The target is a protein from Acuticoccus annotated as an integron, and this sequence may be just one domain of it: MRRPVAATLAIVLTGLMAAVPPTFGATVTQDDSHDVLIEIGGDASVNACAQSGAVVDAGKDGAVVRRGPSEDYGLLDQLVDGTSVFVCATEGSWLAVVYGSGDCGVSEPWPEKKTYNGPCLSGWLPASRVKIIAG

The binder is a nanobody, which starts as: QVQLQESGGGLVQAGGSLRLSCAASGSNVSRLVMGWYRQAPGKEREFVAAILRGGFTKYADSVKGRFTISRDNAKNTVYLQMNSLKPEDTAVYYCAVIGFLGNQYDYWGQGTQVTVSS

A model of the two together, with the target as the first chain:
Amino acid sequence: MRRPVAATLAIVLTGLMAAVPPTFGATVTQDDSHDVLIEIGGDASVNACAQSGAVVDAGKDGAVVRRGPSEDYGLLDQLVDGTSVFVCATEGSWLAVVYGSGDCGVSEPWPEKKTYNGPCLSGWLPASRVKIIAG
Amino acid sequence: QVQLQESGGGLVQAGGSLRLSCAASGSNVSRLVMGWYRQAPGKEREFVAAILRGGFTKYADSVKGRFTISRDNAKNTVYLQMNSLKPEDTAVYYCAVIGFLGNQYDYWGQGTQVTVSS
């Protein structure tokens, strides 16, 4: 005579999931990043951003800084003539720039290529709005 | 994840003033592009004002000279100062974070009602 083994699998519901905070009034997007992700460095023989320049021909509307290297990307900033920028990469007619006050940390070599994580701002600026000064 | 909470709406007579606040959490407002939008009953939501990361401001023509957007980084808050209010300024006002693509908005607040009586 086989005894029925009632395997009572007690599924312990972990009864305290950390409450996921409700998102009030916000639309969750596929891109939660609000920083521009630019990869710089990777050559110990040159500065992390190899060039520097100044904004030119900005006009009354300023030189537009965008989240990516085309006019389809979201507007981040508008820079006036004479604004100093570090030029860190190029994609088509757009420059990846680092700019802001203080030490941005890109005027020395970075032996490994990595995402800019310094205290300054980064973004994409039309090459036609930048005069290269050094590099 | 950014969360936005508007406050400061209410009832005000024409010619009066209000200051709206948008408190943010989850990111620093100094690194965001933030704006104010409004929606009157039966109308589409429309742009009012924006402040860029560097502090450059943009305004709809209908509010230039009357409204001022500003930012307090220490309080992580964006403000809309509304002066010389008109009945046509009556709307729900929304704070928003401008998205990765130029026609998207990543986050919106719940909205705050502004009612301007004659």

The site spans the target's strand residues L76 to L79, Y99, L121 and S122, along with loop residues D32 to V36, R67, D72 to L75 and G118 to C120. Both chains are numbered sequentially, without an antibody scheme. Every structure and outcome here is computed, so all claims about binding are predictions. Each design is compared with the baseline, the best one so far.

What does R53E+Y107H, in CDR2 and CDR3, do to the starting nanobody?

The design ranks far worse. Originally, R53 lies against target L76 and L121 and hydrogen-bonds to target Y99 and the L76 and S122 backbones, while Y107 rests on target H34. The variant has no reliable pose. Glutamate may be unwelcome near target D77, but the two mutations cannot be judged separately.

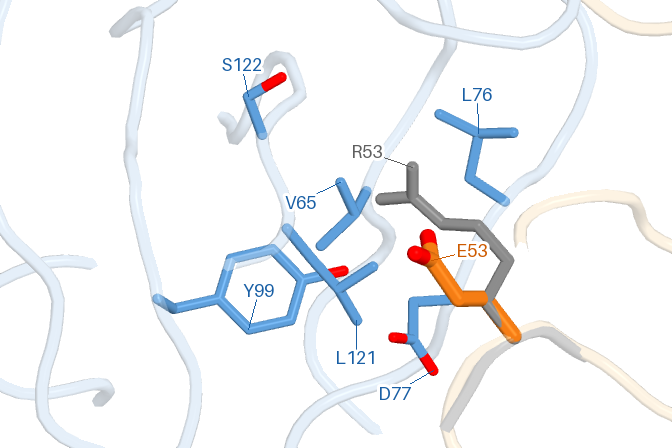
R53E on the earlier pose near target L76, D77, Y99 and L121, with the old side chain gray, the new one orange and target residues blue. Each close-up shows one of several predicted models, with close polar atoms joined by dashes; the description keeps to bonds found in a majority of the models.

How does R31D in CDR1 fare?

Its predicted effect is negative. R31 only grazes the target around H34, D35 and P119 to L121, yet with aspartate the complex cannot be placed confidently. A likely cause is the new negative charge near target D35.

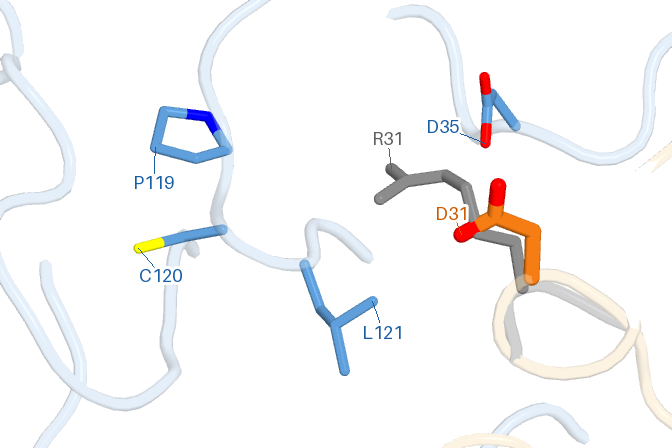
R31D on the earlier pose, near target D35, P119, C120 and L121.

What happens with G54D in CDR2?

It ranks far lower. The backbone of G54 hydrogen-bonds to target D77, and the mutant has no dependable pose. Placing one carboxylate beside another plausibly causes repulsion.

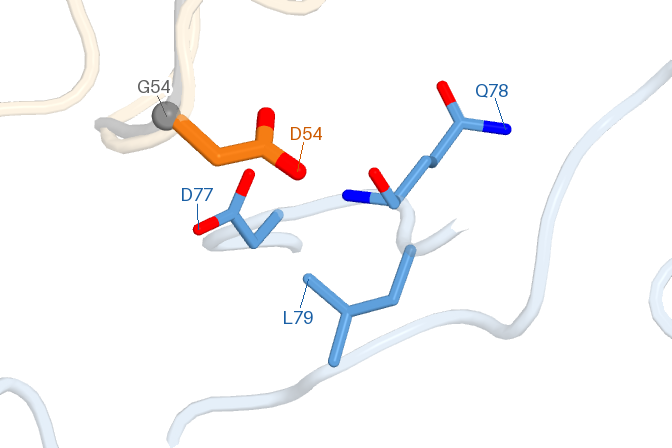
G54D on the earlier pose, near target D77, Q78 and L79.

Where does V33Y+D106S, in CDR1 and CDR3, rank?

It is far inferior by the score. In the baseline, V33 sits against target L76, and D106 touches target H34 and forms a salt bridge with R67. The variant's placement is uncertain. Tyrosine may crowd L76, and serine cannot form the salt bridge, so either could be responsible.

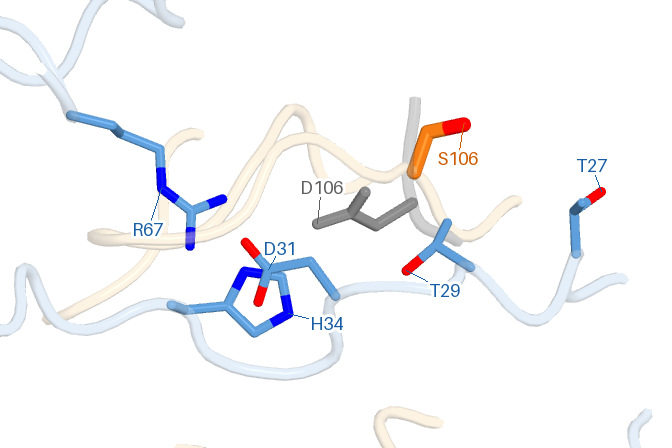
D106S on the earlier pose, near target H34 and R67.

What is the effect of L52S in CDR2?

The predicted effect is strongly negative. L52 lies along target L75 to Q78, and with serine no convincing complex emerges. A small polar side chain probably cannot replace leucine's nonpolar cover over this stretch.

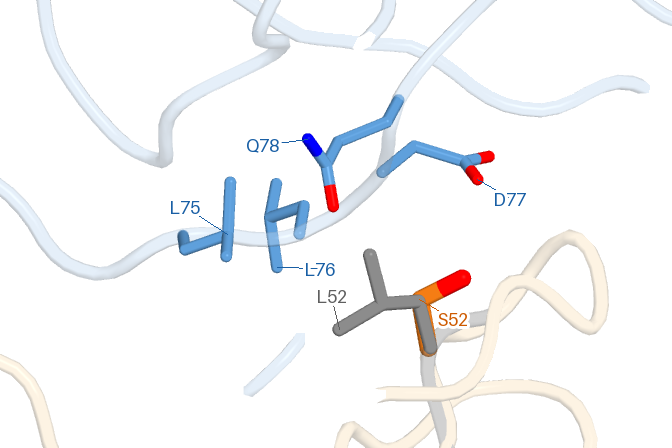
L52S on the earlier pose, beside target L75 to Q78.

And L52E, at the same position?

This design also ranks far worse, again without a trustworthy pose. Glutamate restores some bulk but brings charge to the target's L75 to Q78 stretch. Together, the two mutations suggest that position 52 needs hydrophobic character.

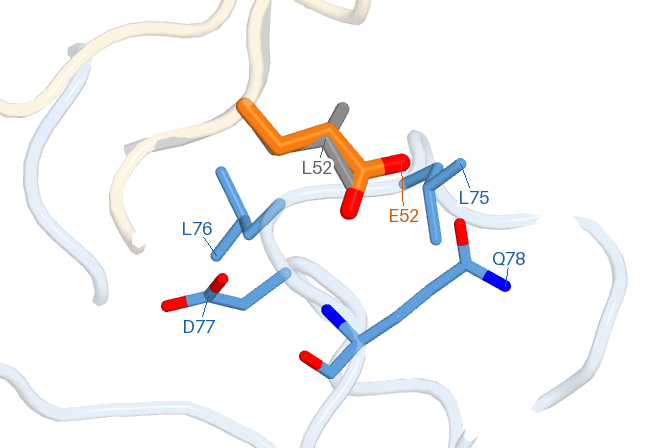
L52E on the earlier pose, beside target L75 to Q78.

How does F56G+L101S, in CDR2 and CDR3, compare?

It ranks better and becomes the baseline. F56 leans on target Q78, whereas glycine makes no lasting contact. S101 keeps leucine's contact with target Y73 and adds hydrogen bonds to the D72 and G74 backbones.

As the pose shifts, binder R31 reaches target P119 and L121 and binder Q104 meets R67, while binder K58 loses its hold on L75 and Q78, and F100 leaves R67. A small polar residue seems suited to the exposed backbone, though neither mutation is tested alone.

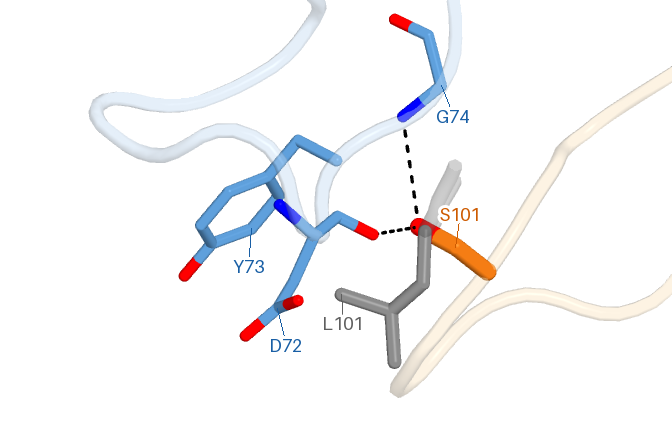
L101S beside target D72, Y73 and G74.

What follows from K58Y, at the edge of CDR2?

The design ranks lower. K58 now only brushes target L75 and Q78, whereas tyrosine contacts target P21, F24 and L75 and hydrogen-bonds to Q78. These gains belong to a different pose, and the contacts alone do not explain the decline.

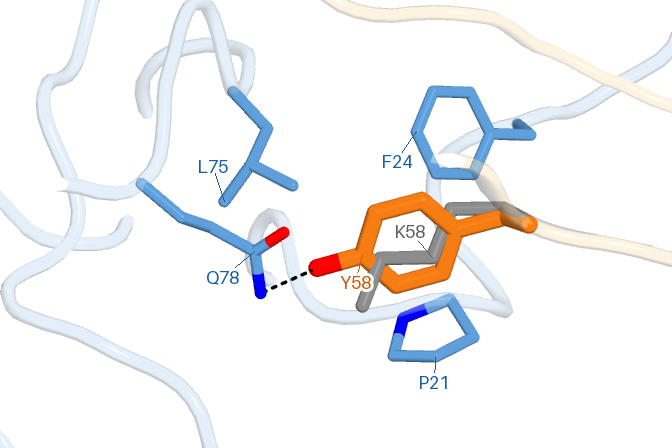
K58Y with the old binder laid onto the new pose, near target P21, F24, L75 and Q78.

What does G99Y in CDR3 bring?

The predicted effect is positive, and the mutation is kept. Glycine scarcely reaches target R67, but the binder's new Y99 lies against both R67 and H34 and hydrogen-bonds to H34. Its ring probably fills unused space between them.

The pose adjusts, bringing binder V2 onto H34, K58 back onto L75 and R53 into a salt bridge with D35, while Q104 leaves R67.

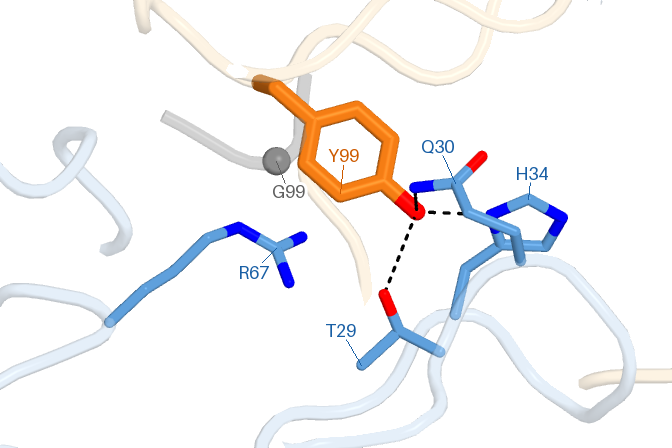
G99Y beside target H34 and R67.

How does G54L in CDR2 turn out?

It is superior by the score and joins the baseline. Leucine preserves the backbone hydrogen bond to target D77 and adds side-chain contact with D77 and L121. Binder R53 gains contact with D77 but loses its D35 salt bridge, Q1 meets target D32, and R31 leaves L121.

Since a side chain fits here, the earlier result with G54D probably reflects charge more than size, although the baselines differ.

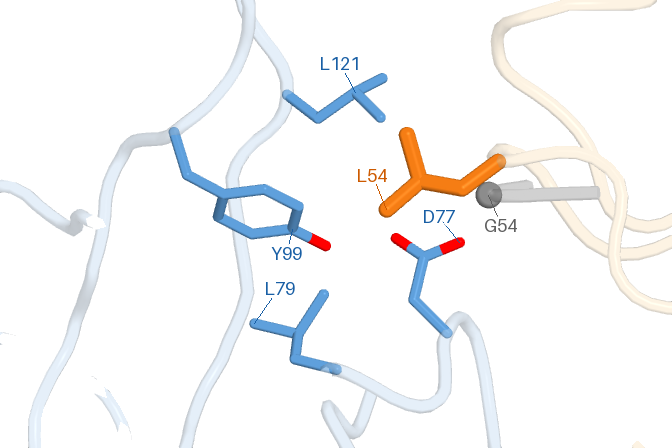
G54L near target D77, L79, Y99 and L121.

What about V97Y, at the base of CDR3?

It ranks far lower. Valine sits against target H34, whereas tyrosine only skims target D32 and D35. In the shifted pose, binder V2 and L32 also lose H34, and Q1 loses D32. The ring appears too large for the cluster surrounding the histidine.

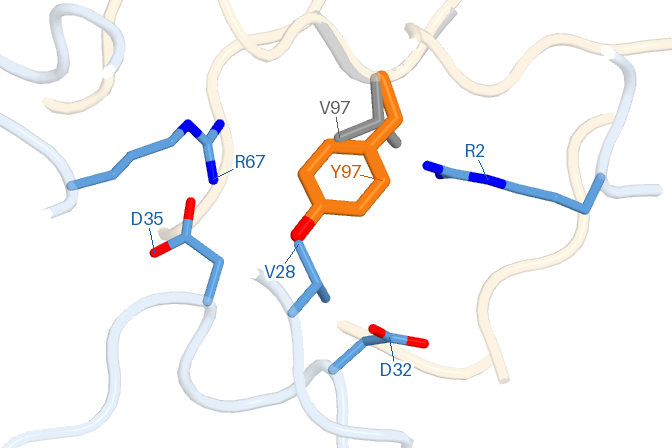
V97Y with the old binder laid onto the new pose, near target D32, D35 and R67.

How does the model judge R31K+Y99S, in CDR1 and CDR3?

The design is inferior by the score. By now, R31 forms a salt bridge with target D35 and a hydrogen bond to the C120 backbone, while lysine bonds to the G118 backbone instead. S99 trades tyrosine's contacts with H34 and R67 for a backbone hydrogen bond with target L75.

The pose moves, and binder V2 and S27 lose target S33, although S101 bonds to the D72 backbone. Either mutation could account for the drop.

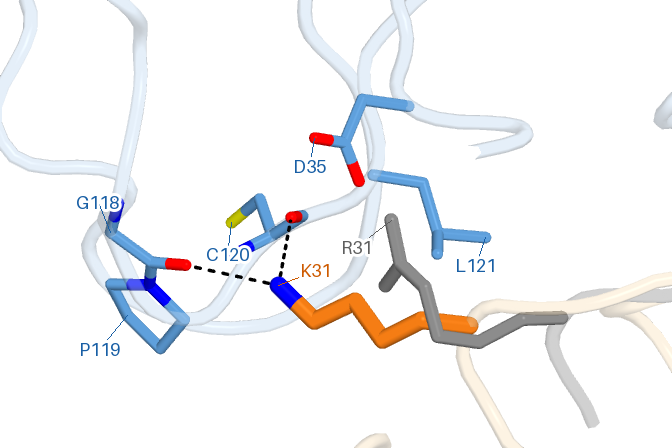
R31K near target D35 and G118 to L121.

What does Y107R do at the end of CDR3?

It ranks worse. Tyrosine rests against target R3 and H34, but arginine finds no stable partner. The binder shifts, gaining contact between its L52 and target L76 while Q1, V2 and S27 lose contacts with target D32 and S33. A flat ring seems to suit H34 better than a flexible cation, which R3 may also repel.

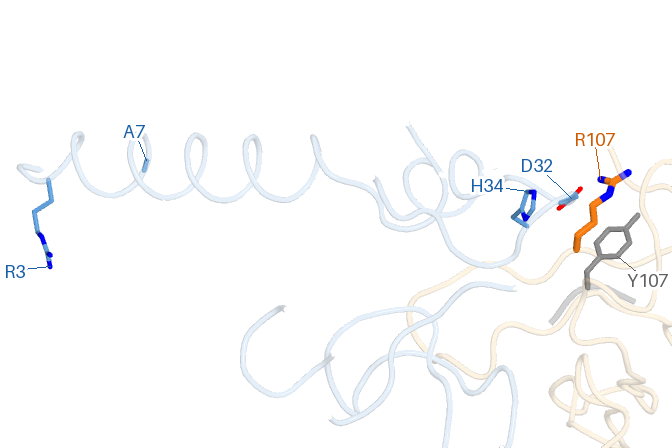
Y107R near target R3, D32 and H34.

What comes of Y99R+Y107V, both in CDR3?

The predicted effect is negative. R99 forms a salt bridge with target D35 and still touches R67, but it sets like charges close together and loses tyrosine's bond to H34. V107 gives up R3 and H34 for glancing contact with target A26 and V28.

With the pose displaced, binder Q1 and V2 lose their contacts with target D32 to H34. Removing both rings from H34 plausibly outweighs the new salt bridge, though their shares are unknown.

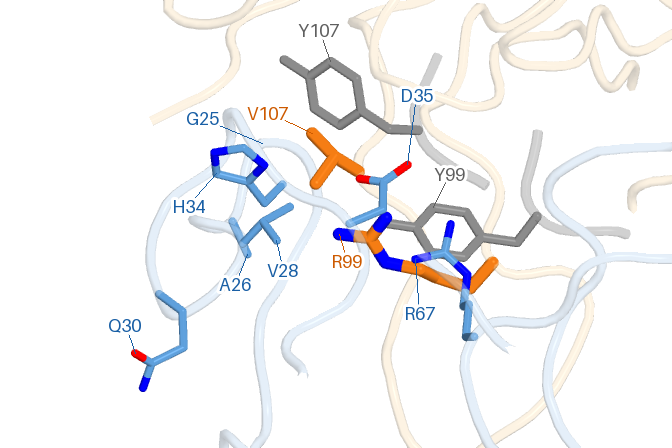
Y99R+Y107V near target A26, V28, H34, D35 and R67.

How does S27E in CDR1 rank?

It ranks higher and is kept. Serine touches target S33 and hydrogen-bonds to its backbone. Glutamate bonds to S33, lies against S33 and H34, and reaches the H34 and D35 backbones, although binder V2 loses S33. The longer side chain probably lets its carboxylate accept bonds from backbone amides, even in this acidic loop.

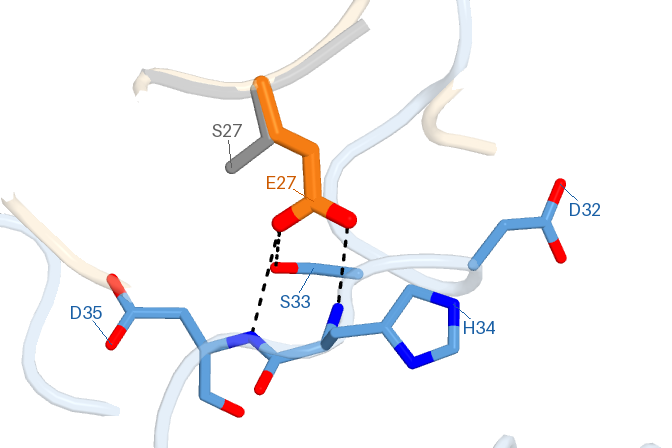
S27E with the old binder laid onto the new pose, beside target D32 to D35.

The best design overall carries S27E+G54L+F56G+G99Y+L101S. It ranks far better than the start and has a confidently predicted interface: QVQLQESGGGLVQAGGSLRLSCAASGENVSRLVMGWYRQAPGKEREFVAAILRLGGTKYADSVKGRFTISRDNAKNTVYLQMNSLKPEDTAVYYCAVIYFSGNQYDYWGQGTQVTVSS

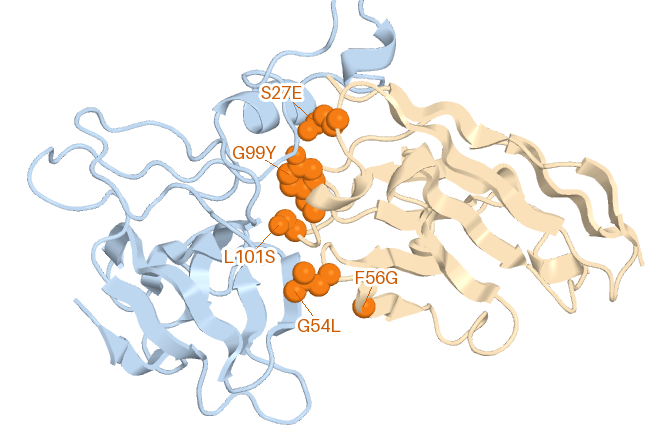
The final complex, with the target pale blue, the binder pale orange and side chains that differ from the start shown as orange spheres.

The predictions favor a binder that surrounds target H34, using compact V97, aromatic Y99 and Y107, and support from V2 and L32. Along the same target loop, they favor glutamate at binder position 27 for backbone hydrogen bonds and arginine at 31 for pairing with D35.

Over target L75 to Q78 and L121, they favor leucines at binder positions 52 and 54. The best design also keeps V33 against L76, R53 paired with D77, and F100 and small, polar S101 beside target G74, though these choices are not tested singly.

The predictions argue against acidic residues at binder positions 31, 52 and 54, serine at 52, tyrosine at 58 or 97, and arginine at 107. Added contacts count for little in these models when they come with a displaced pose that loosens the cluster around H34.